User: The target is an ASCH domain-containing protein, and its site mixes positively charged side chains, exposed backbone groups and hydrophobic patches. How can a small helical binder satisfy all of these together?

The target sequence is: MKALSIRQPWAWLITHGHKDIENRSWNTHQRGPVLIHASAQLASKADMEKAREILRAKYGDSLMLPERKYLSYGAIVGVATITGCVEESESPWFFGPKGFTLADAKTLKPVSIRGRLSFFETGLRPHAVFSLLVPNEHTDDTETKAACLQGERA

The starting minibinder, of 66 residues, is: SRAEIIAEQFEAFVRAVENGMDVWDAFDNMMRRAEREAKRQGHSEREVQEIHEELHARANAKFGGR

Folding the sequences together gives this model.
């Protein structure tokens, strides 16, 4: 399954079902399920404050965004469904100029994996029942298999 | 041409990153400019997607995966 690499805190907000759109300035034809990869890049203080401001406006005092040092980085952290690409949205998470619309977001047990800019193939898929990643039946990616096995250890 | 768009936009991306621009912002700018130029030249949506895929591959080969 392809993953989309996203900087924190936006990846956390997506997988926890709060952020329903991913901002880009270019169009995608990707549709359907996509793994959410949290970029290795440390969340910026500006992005953390922007996210807190939006959460405060929407929820009052309350949804706890973790401190940036406690967010996951360099890992697949969830799955969502890309439903479209729009140039206008009423979502408070839409900054534009384009947005990939997202549905059915779900957290998964994190699996450390080297990411790429934007979309990349992982050789992984969500388990049909559990909130964890498994290798595709025919994957030949040794790095992907090693990352999945590491993610199975608690 | 498609080849010219790819070469020019990738070169501009590399220069931006080397001059201190955030790699994510530079990548986003590259993809946007490539899309706009390809549409201006009359390329189809499929051809725009192919340009994006090539630029994506080049960008990740140069700066990806950290």
């Amino acid at each position: 399954m392809k993953a989309l690499s996203i900087r924190q805190p936006w990846a956390w907000l997506i997988t926890h079902g709060h952020k329903d759109i991913e901002n880009r300035s270019w169009n995608t034809h990707q549709r359907g399920p996509v793994l959410i990869h949290a970029s290795a890049q440390l969340a910026s203080k500006a992005d953390m404050e922007k996210a807190r401001e939006i959460l405060r406006a929407k929820y009052g005092d309350s949804l706890m965004l973790p401190e940036r040092k406690y967010l996951s980085y360099g890992a697949i952290v969830g799955v969502a469904t890309i439903t479209g690409c729009v140039e206008e949205s009423e979502s408070p998470w839409f900054f534009g100029p384009k947005g990939f619309t997202l549905a059915d977001a779900k957290t998964l047990k994190p699996v450390s994996i080297r990411g790429r800019l934007s979309f990349f193939e992982t050789g992984l898929r969500p388990h049909a029942v559990f909130s964890l990643l498994v290798p595709n039946e025919h994957t030949d990616d040794t790095e992907t298999k090693a990352a999945c096995l590491q993610g199975e250890r608690a | 041409s498609r080849a010219e768009i790819i070469a020019e936009q990738f070169e501009a991306f590399v220069r931006a990153v080397e001059n201190g621009m955030d790699v994510w912002d530079a990548f986003d700018n590259m993809m946007r400019r490539a899309e706009r130029e390809a549409k201006r030249q009359g390329h189809s949506e499929r051809e725009v997607q192919e340009i994006h895929e090539e630029l994506h591959a080049r960008a990740n080969a140069k700066f990806g995966g950290r």

Expert: It begins by dividing the work mainly between helices 2 and 3. Binder Asp22 and Asp25 form salt bridges with target Arg7, while binder Glu35 pairs with target Lys98. Binder Val23, Trp24 and Phe27 gather around target Leu117, and binder Met31 and His52 lie against target Trp26. From helix 3, His56 and Asn60 hydrogen-bond to the backbone of the target's Leu117 loop. All structures and binding effects here are predictions, so experiments might show something different.

User: What happens with Ala57→Arg, in helix 3?

Expert: Predicted affinity is about the same, so the starting design stays. Ala57 has no steady contact with the target, and the arginine candidate cannot be placed reliably enough to say whether it adds one.

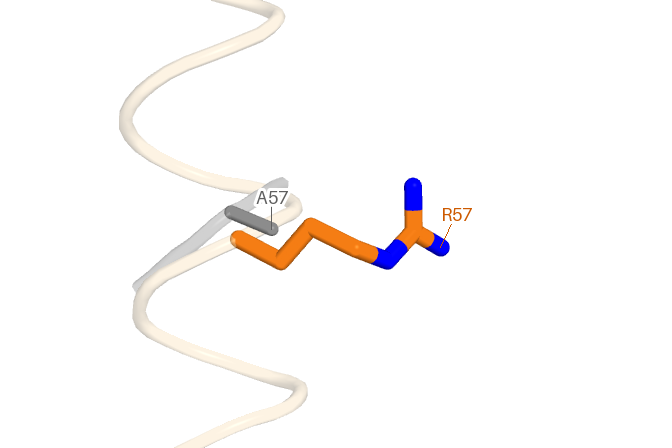
Ala57→Arg, with the old side chain gray and the new one orange; target residues, blue in close-ups, are too distant to be drawn here. Only one of the repeated predictions is pictured each time, with dashes for its possible hydrogen bonds; the description keeps to bonds found in a majority of the models.

User: And Gln49→His, on the same helix?

Expert: The candidate is roughly level by the score and is not kept. Glutamine rests against target His29, and histidine does likewise, so the ring appears to offer nothing beyond what the amide provides.

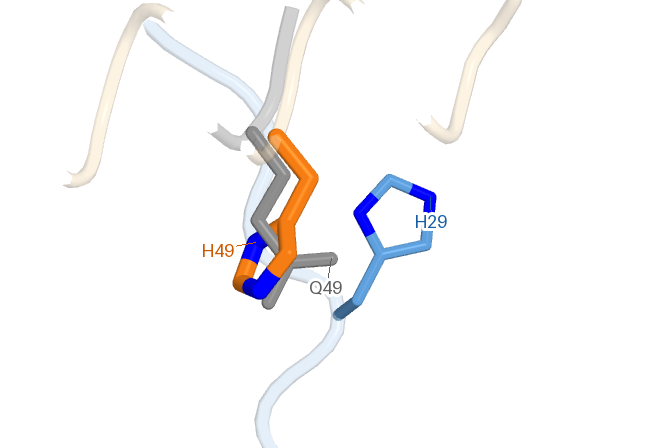
Gln49→His beside target His29.

User: What does Trp24→Glu do in helix 2?

Expert: This swap is predicted to boost binding, and it gives the best design so far. Tryptophan spreads over target Ser5, Arg7, Ser39 and Leu117. Glutamate still lies along Arg7, but now forms a salt bridge with it and a hydrogen bond to Ser39. Binder Arg66 also gains a backbone hydrogen bond with target Gly115. Matching the charge of this polar patch seems to be worth more than covering it with a large ring.

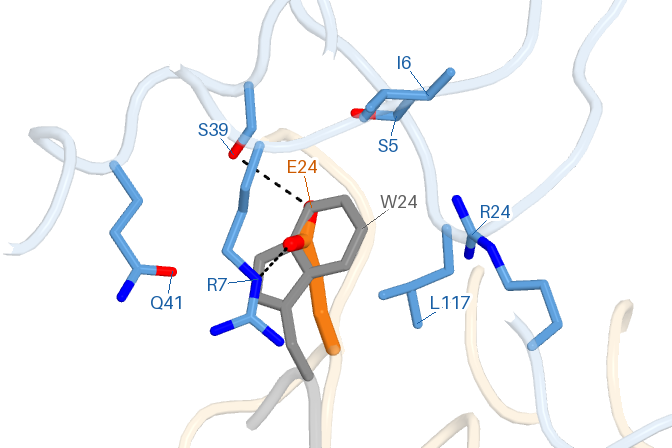
Trp24→Glu among target residues including Ser5, Arg7, Ser39 and Leu117.

User: How about Asp28→Glu, one turn along?

Expert: There is little change in predicted affinity, and Asp28 stays. Both acids hydrogen-bond to target Ser25 and Trp26. The longer glutamate also reaches target Arg24, but binder Phe27, Arg32 and Glu35 lose contacts with target Ser118, Ser25 and Asn27, respectively. The gain and losses may cancel.

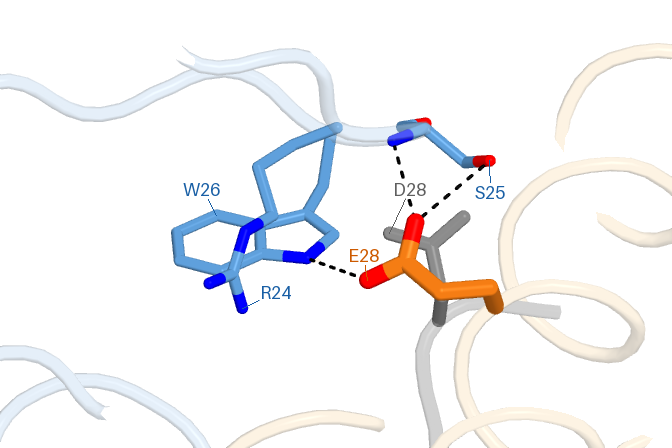
Asp28→Glu with target Arg24, Ser25 and Trp26.

User: What comes of His52→Phe, in helix 3?

Expert: By the score it is about even, so histidine remains. In the best design so far, His52 only grazes target Trp26 and Asn27, whereas phenylalanine settles against Trp26. That closer fit may be offset by the loss of hydrogen bonds from binder Asp28's backbone to target Ser25 and between binder Glu35 and target Asn27.

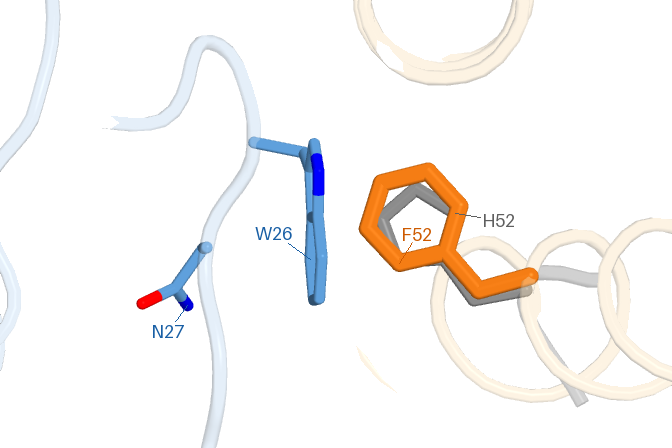
His52→Phe near target Trp26 and Asn27.

User: And Arg32→Tyr, in helix 2?

Expert: Predicted affinity increases, and Tyr32 joins Glu24 in the best design so far. Both side chains lean on target Ser25, and binder Asp28 loses its backbone hydrogen bond to that serine, so the contacts do not explain the gain. Removing a positive charge near an already basic surface is one possible reason.

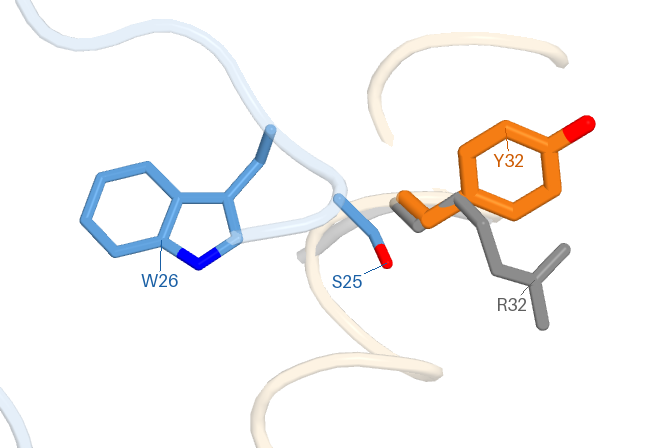
Arg32→Tyr next to target Ser25 and Trp26.

User: What about its neighbor, with Met31→Val?

Expert: That candidate is far inferior by the score, so Met31 stays. Methionine lies against target Trp26, while the valine version has no dependable binding arrangement. Valine is shorter and branches close to the backbone, so it may fail to reach the ring and may also suit the helix less well.

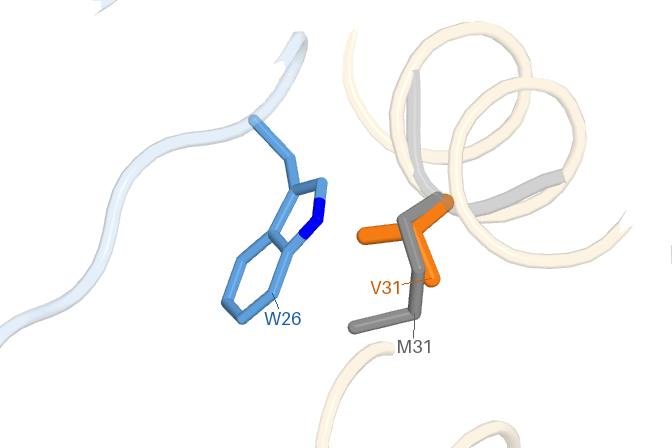
Met31→Val, laid onto the earlier design's pose, with target Trp26.

User: How does Arg66→Gln fare, at the binder's tail?

Expert: Predicted binding holds about steady, and Arg66 is retained. Either residue makes a backbone-to-backbone hydrogen bond with target Gly115, which needs no particular side chain. Glutamine adds packing against target Gly115 and Arg116, without evident benefit.

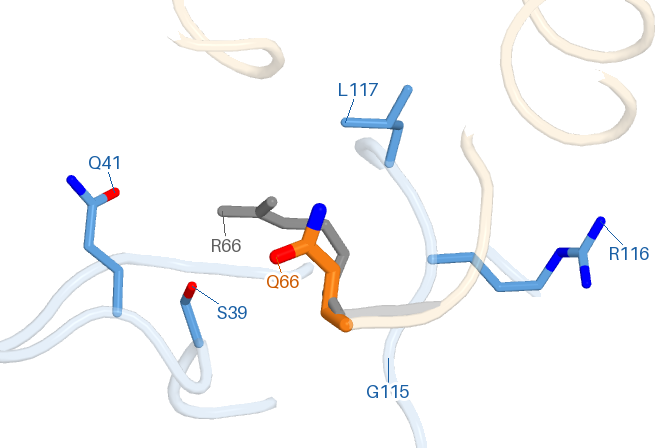
Arg66→Gln with target residues including Gly115, Arg116 and Leu117.

User: What is the effect of Glu35→Thr, in helix 2?

Expert: Predicted affinity decreases sharply, and the swap is dropped. Glu35 forms a salt bridge with target Lys98 and a hydrogen bond to the backbone of target Asn27. The threonine complex is too uncertain to interpret, but a short, neutral side chain probably cannot do both jobs.

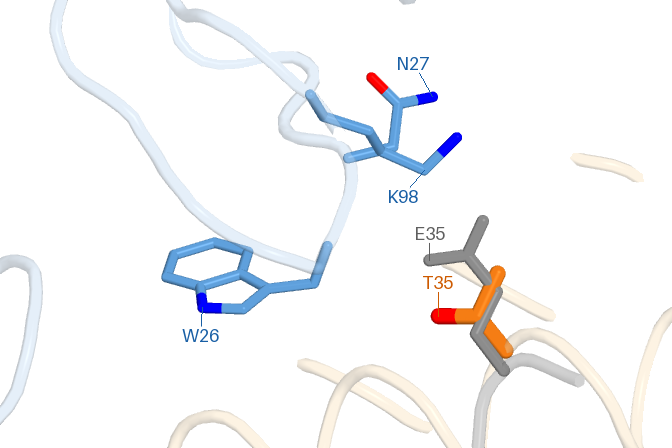
Glu35→Thr with target Trp26, Asn27 and Lys98.

User: And Gly65→Trp, in the tail loop?

Expert: The two designs are nearly tied by the score, so Gly65 stays. Glycine makes a backbone hydrogen bond with target Gly115; tryptophan instead covers target Arg114, Gly115, Arg116 and Phe120. Other contacts shift too: binder Glu24 picks up target Leu117 but loses its hydrogen bond to Ser39, and binder Asp22 loses one to target Gln41. The extra packing may merely compensate for these losses.

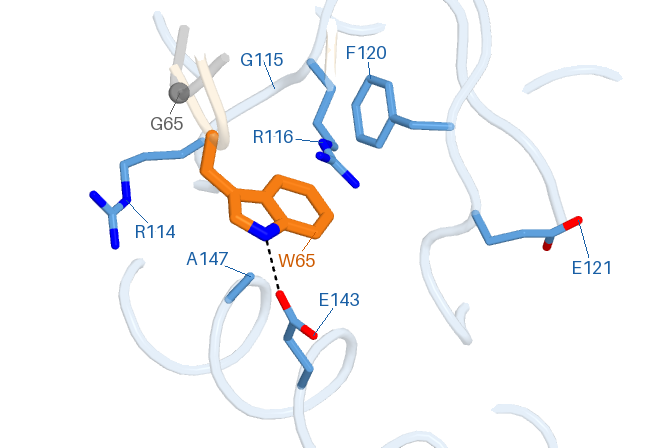
Gly65→Trp among target residues including Arg114, Gly115, Arg116 and Phe120.

User: Back at position 35, what does Glu35→Tyr do?

Expert: It is predicted to diminish binding greatly, and glutamate stays. No trustworthy bound structure emerges. Tyrosine has the length that threonine lacks, yet fares badly too, which suggests that engaging target Lys98 and the Asn27 backbone takes the carboxylate itself.

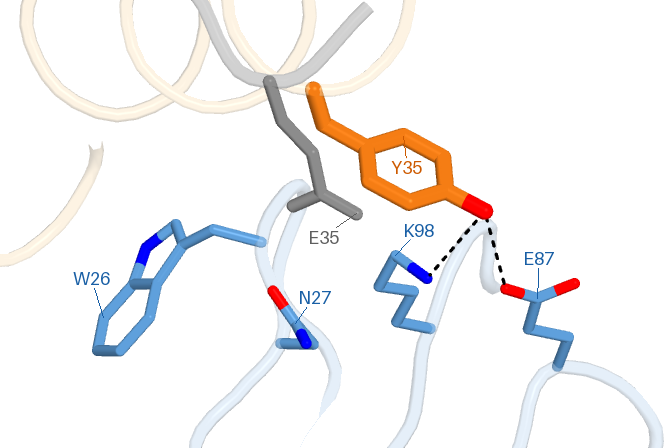
Glu35→Tyr with target Trp26, Asn27, Glu87 and Lys98.

User: How does Glu24→Gln compare?

Expert: By the score it is far inferior, so Glu24 is kept. Glutamine has nearly the same shape and can hydrogen-bond, but cannot form glutamate's salt bridge with target Arg7. That points to charge as the important feature, although this candidate's placement is too uncertain to show which contacts survive.

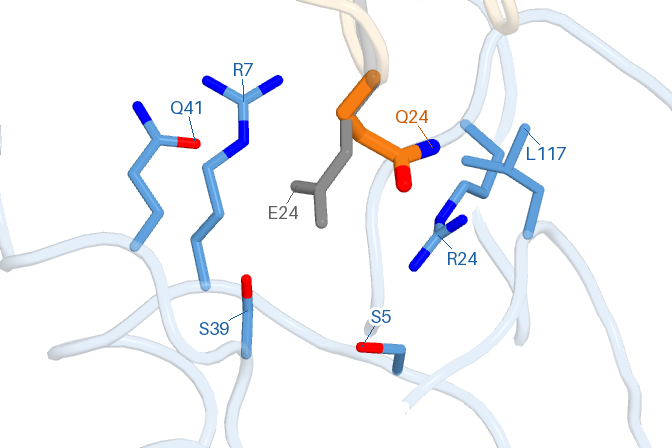
Glu24→Gln with target residues including Arg7, Ser39 and Gln41.

User: What about Asn60→Asp, in helix 3?

Expert: Predicted affinity decreases steeply, and Asn60 remains. Asparagine nestles against target Arg116 and Leu117 and hydrogen-bonds to the Leu117 backbone. The aspartate candidate has no reliable docking position. Aspartate lacks the amide's hydrogen-bond donor, so it may leave a negative charge facing a backbone carbonyl, a poor match even with an arginine nearby.

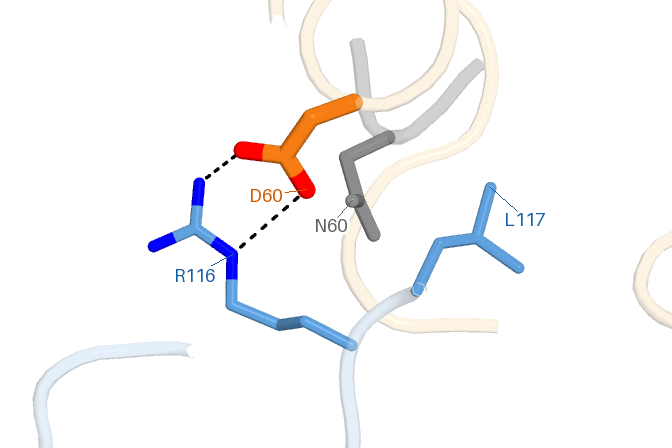
Asn60→Asp beside target Arg116 and Leu117.

User: And Met31→Phe?

Expert: This swap is predicted to diminish binding markedly and is discarded. Phenylalanine contacts target Trp26 as methionine does, but binder Phe27 loses its contact with that ring and binder Glu35 its hydrogen bond to target Asn27. New hydrogen bonds, from binder Asp28 to target Ser25 and binder Glu45 to Asn27, apparently do not compensate. Taken with valine, this suggests that the space suits a long, flexible, unbranched side chain.

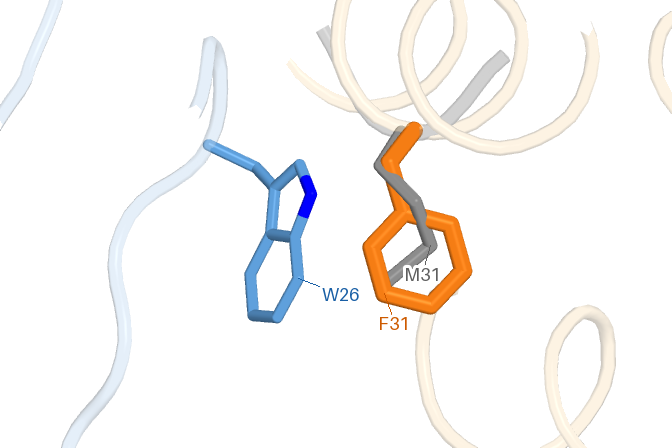
Met31→Phe beside target Trp26.

User: What happens with Phe27→Ala, in helix 2?

Expert: The candidate is inferior by the score, so Phe27 stays. Its ring spans target Trp26, Leu117 and Ser118, while alanine reaches only Leu117. Binder His56 takes up contacts with Trp26 and Ser118 and gives up its hydrogen bonds to the target backbone. The phenyl ring probably helps by filling the gap between two target loops.

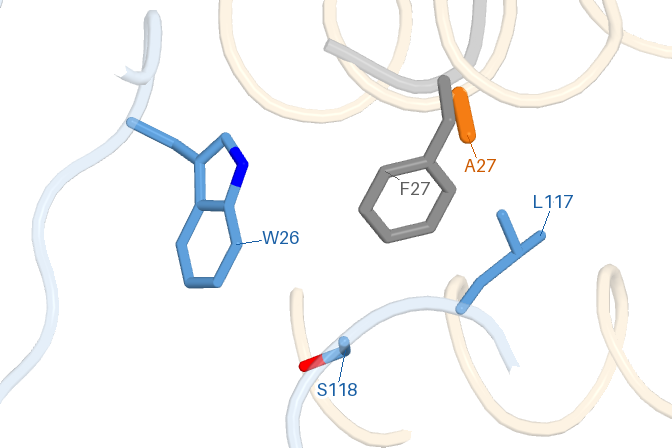
Phe27→Ala with target Trp26, Leu117 and Ser118.

User: What does Glu24→Trp do, now that Tyr32 is present?

Expert: Predicted affinity decreases, and glutamate is retained. Tryptophan lies over target Ser5, Arg7 and Leu117, at the cost of the Arg7 salt bridge and the Ser39 hydrogen bond. The preference for glutamate thus holds with either arginine or tyrosine at binder position 32.

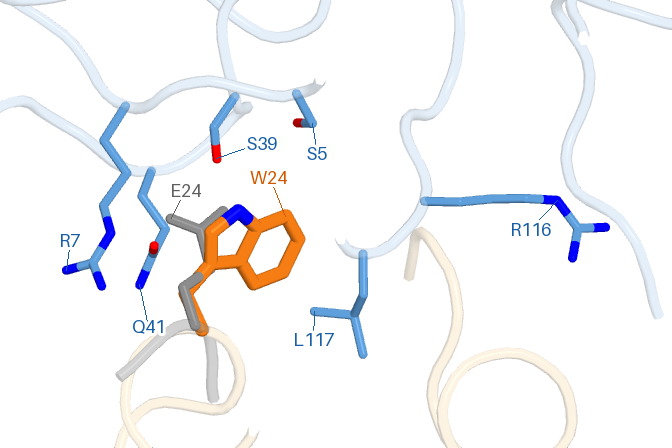
Glu24→Trp with target residues including Ser5, Arg7, Ser39 and Leu117.

User: How about His56→Ala, in helix 3?

Expert: It is predicted to boost binding greatly, and Ala56 enters the best design so far. Histidine hydrogen-bonds to the backbone of target Leu117 and Phe119, whereas alanine just brushes target Ser118, so the contacts alone do not account for the gain. Histidine may crowd the loop, or cost more to strip of water than its bonds repay. Alanine also favors helix formation.

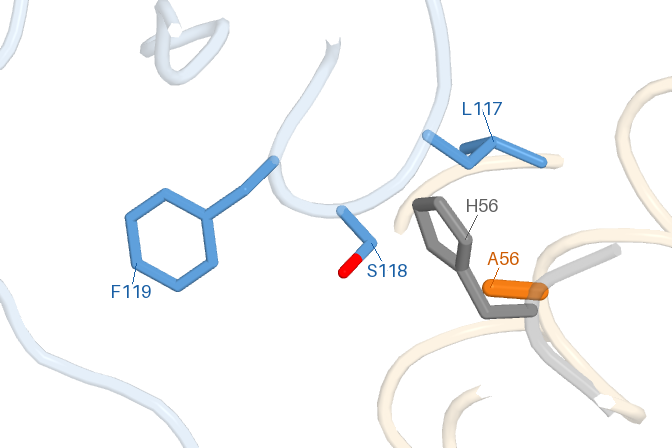
His56→Ala with target Leu117, Ser118 and Phe119.

User: And Glu24→Asn on that design?

Expert: The result is inferior by the score, and Glu24 stays. Asparagine only skims target Arg7, Gln41 and Leu117, without glutamate's salt bridge or its hydrogen bond to target Ser39. Binder Val23 also loses contact with Leu117, though binder Gly65 gains a backbone hydrogen bond with target Gly115. Missing charge plausibly explains every replacement here, but not why glutamine suffers most.

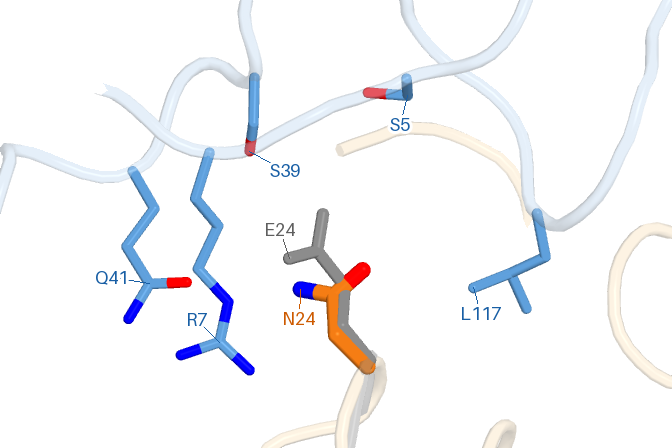
Glu24→Asn with target Ser5, Arg7, Ser39, Gln41 and Leu117.

User: Which design is best overall?

Expert: It is Trp24→Glu/Arg32→Tyr/His56→Ala, which is far superior to the start by the score and has a confidently predicted interface.

Its sequence is: SRAEIIAEQFEAFVRAVENGMDVEDAFDNMMYRAEREAKRQGHSEREVQEIHEELAARANAKFGGR

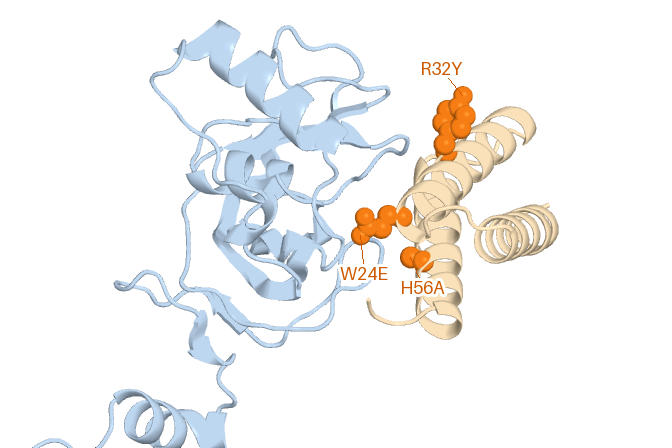
The whole final complex, with the target pale blue, the binder pale orange and the side chains from Trp24→Glu/Arg32→Tyr/His56→Ala as orange spheres.

User: So what does this target want from a binder?

Expert: The predictions favor acids placed to meet specific partners: binder Asp22, Glu24 and Asp25 around target Arg7, and binder Glu35 at target Lys98 and the Asn27 backbone. Either aspartate or glutamate at binder position 28 serves target Ser25 and Trp26.

For packing, they favor an aromatic ring at binder position 27, alongside Val23, against target Leu117, and flexible Met31 against target Trp26. Tyrosine is preferred to arginine at binder position 32. Facing the target's Leu117 loop, helix 3 does best with a small alanine at 56 and a hydrogen-bond donor, asparagine, at 60.

They argue against neutral replacements at binder positions 24 and 35, branched or aromatic ones at 31, trimming Phe27 to alanine, and aspartate at 60. The swaps at 49, 52, 57, 65 and 66 leave predicted binding much the same, even where they add contact.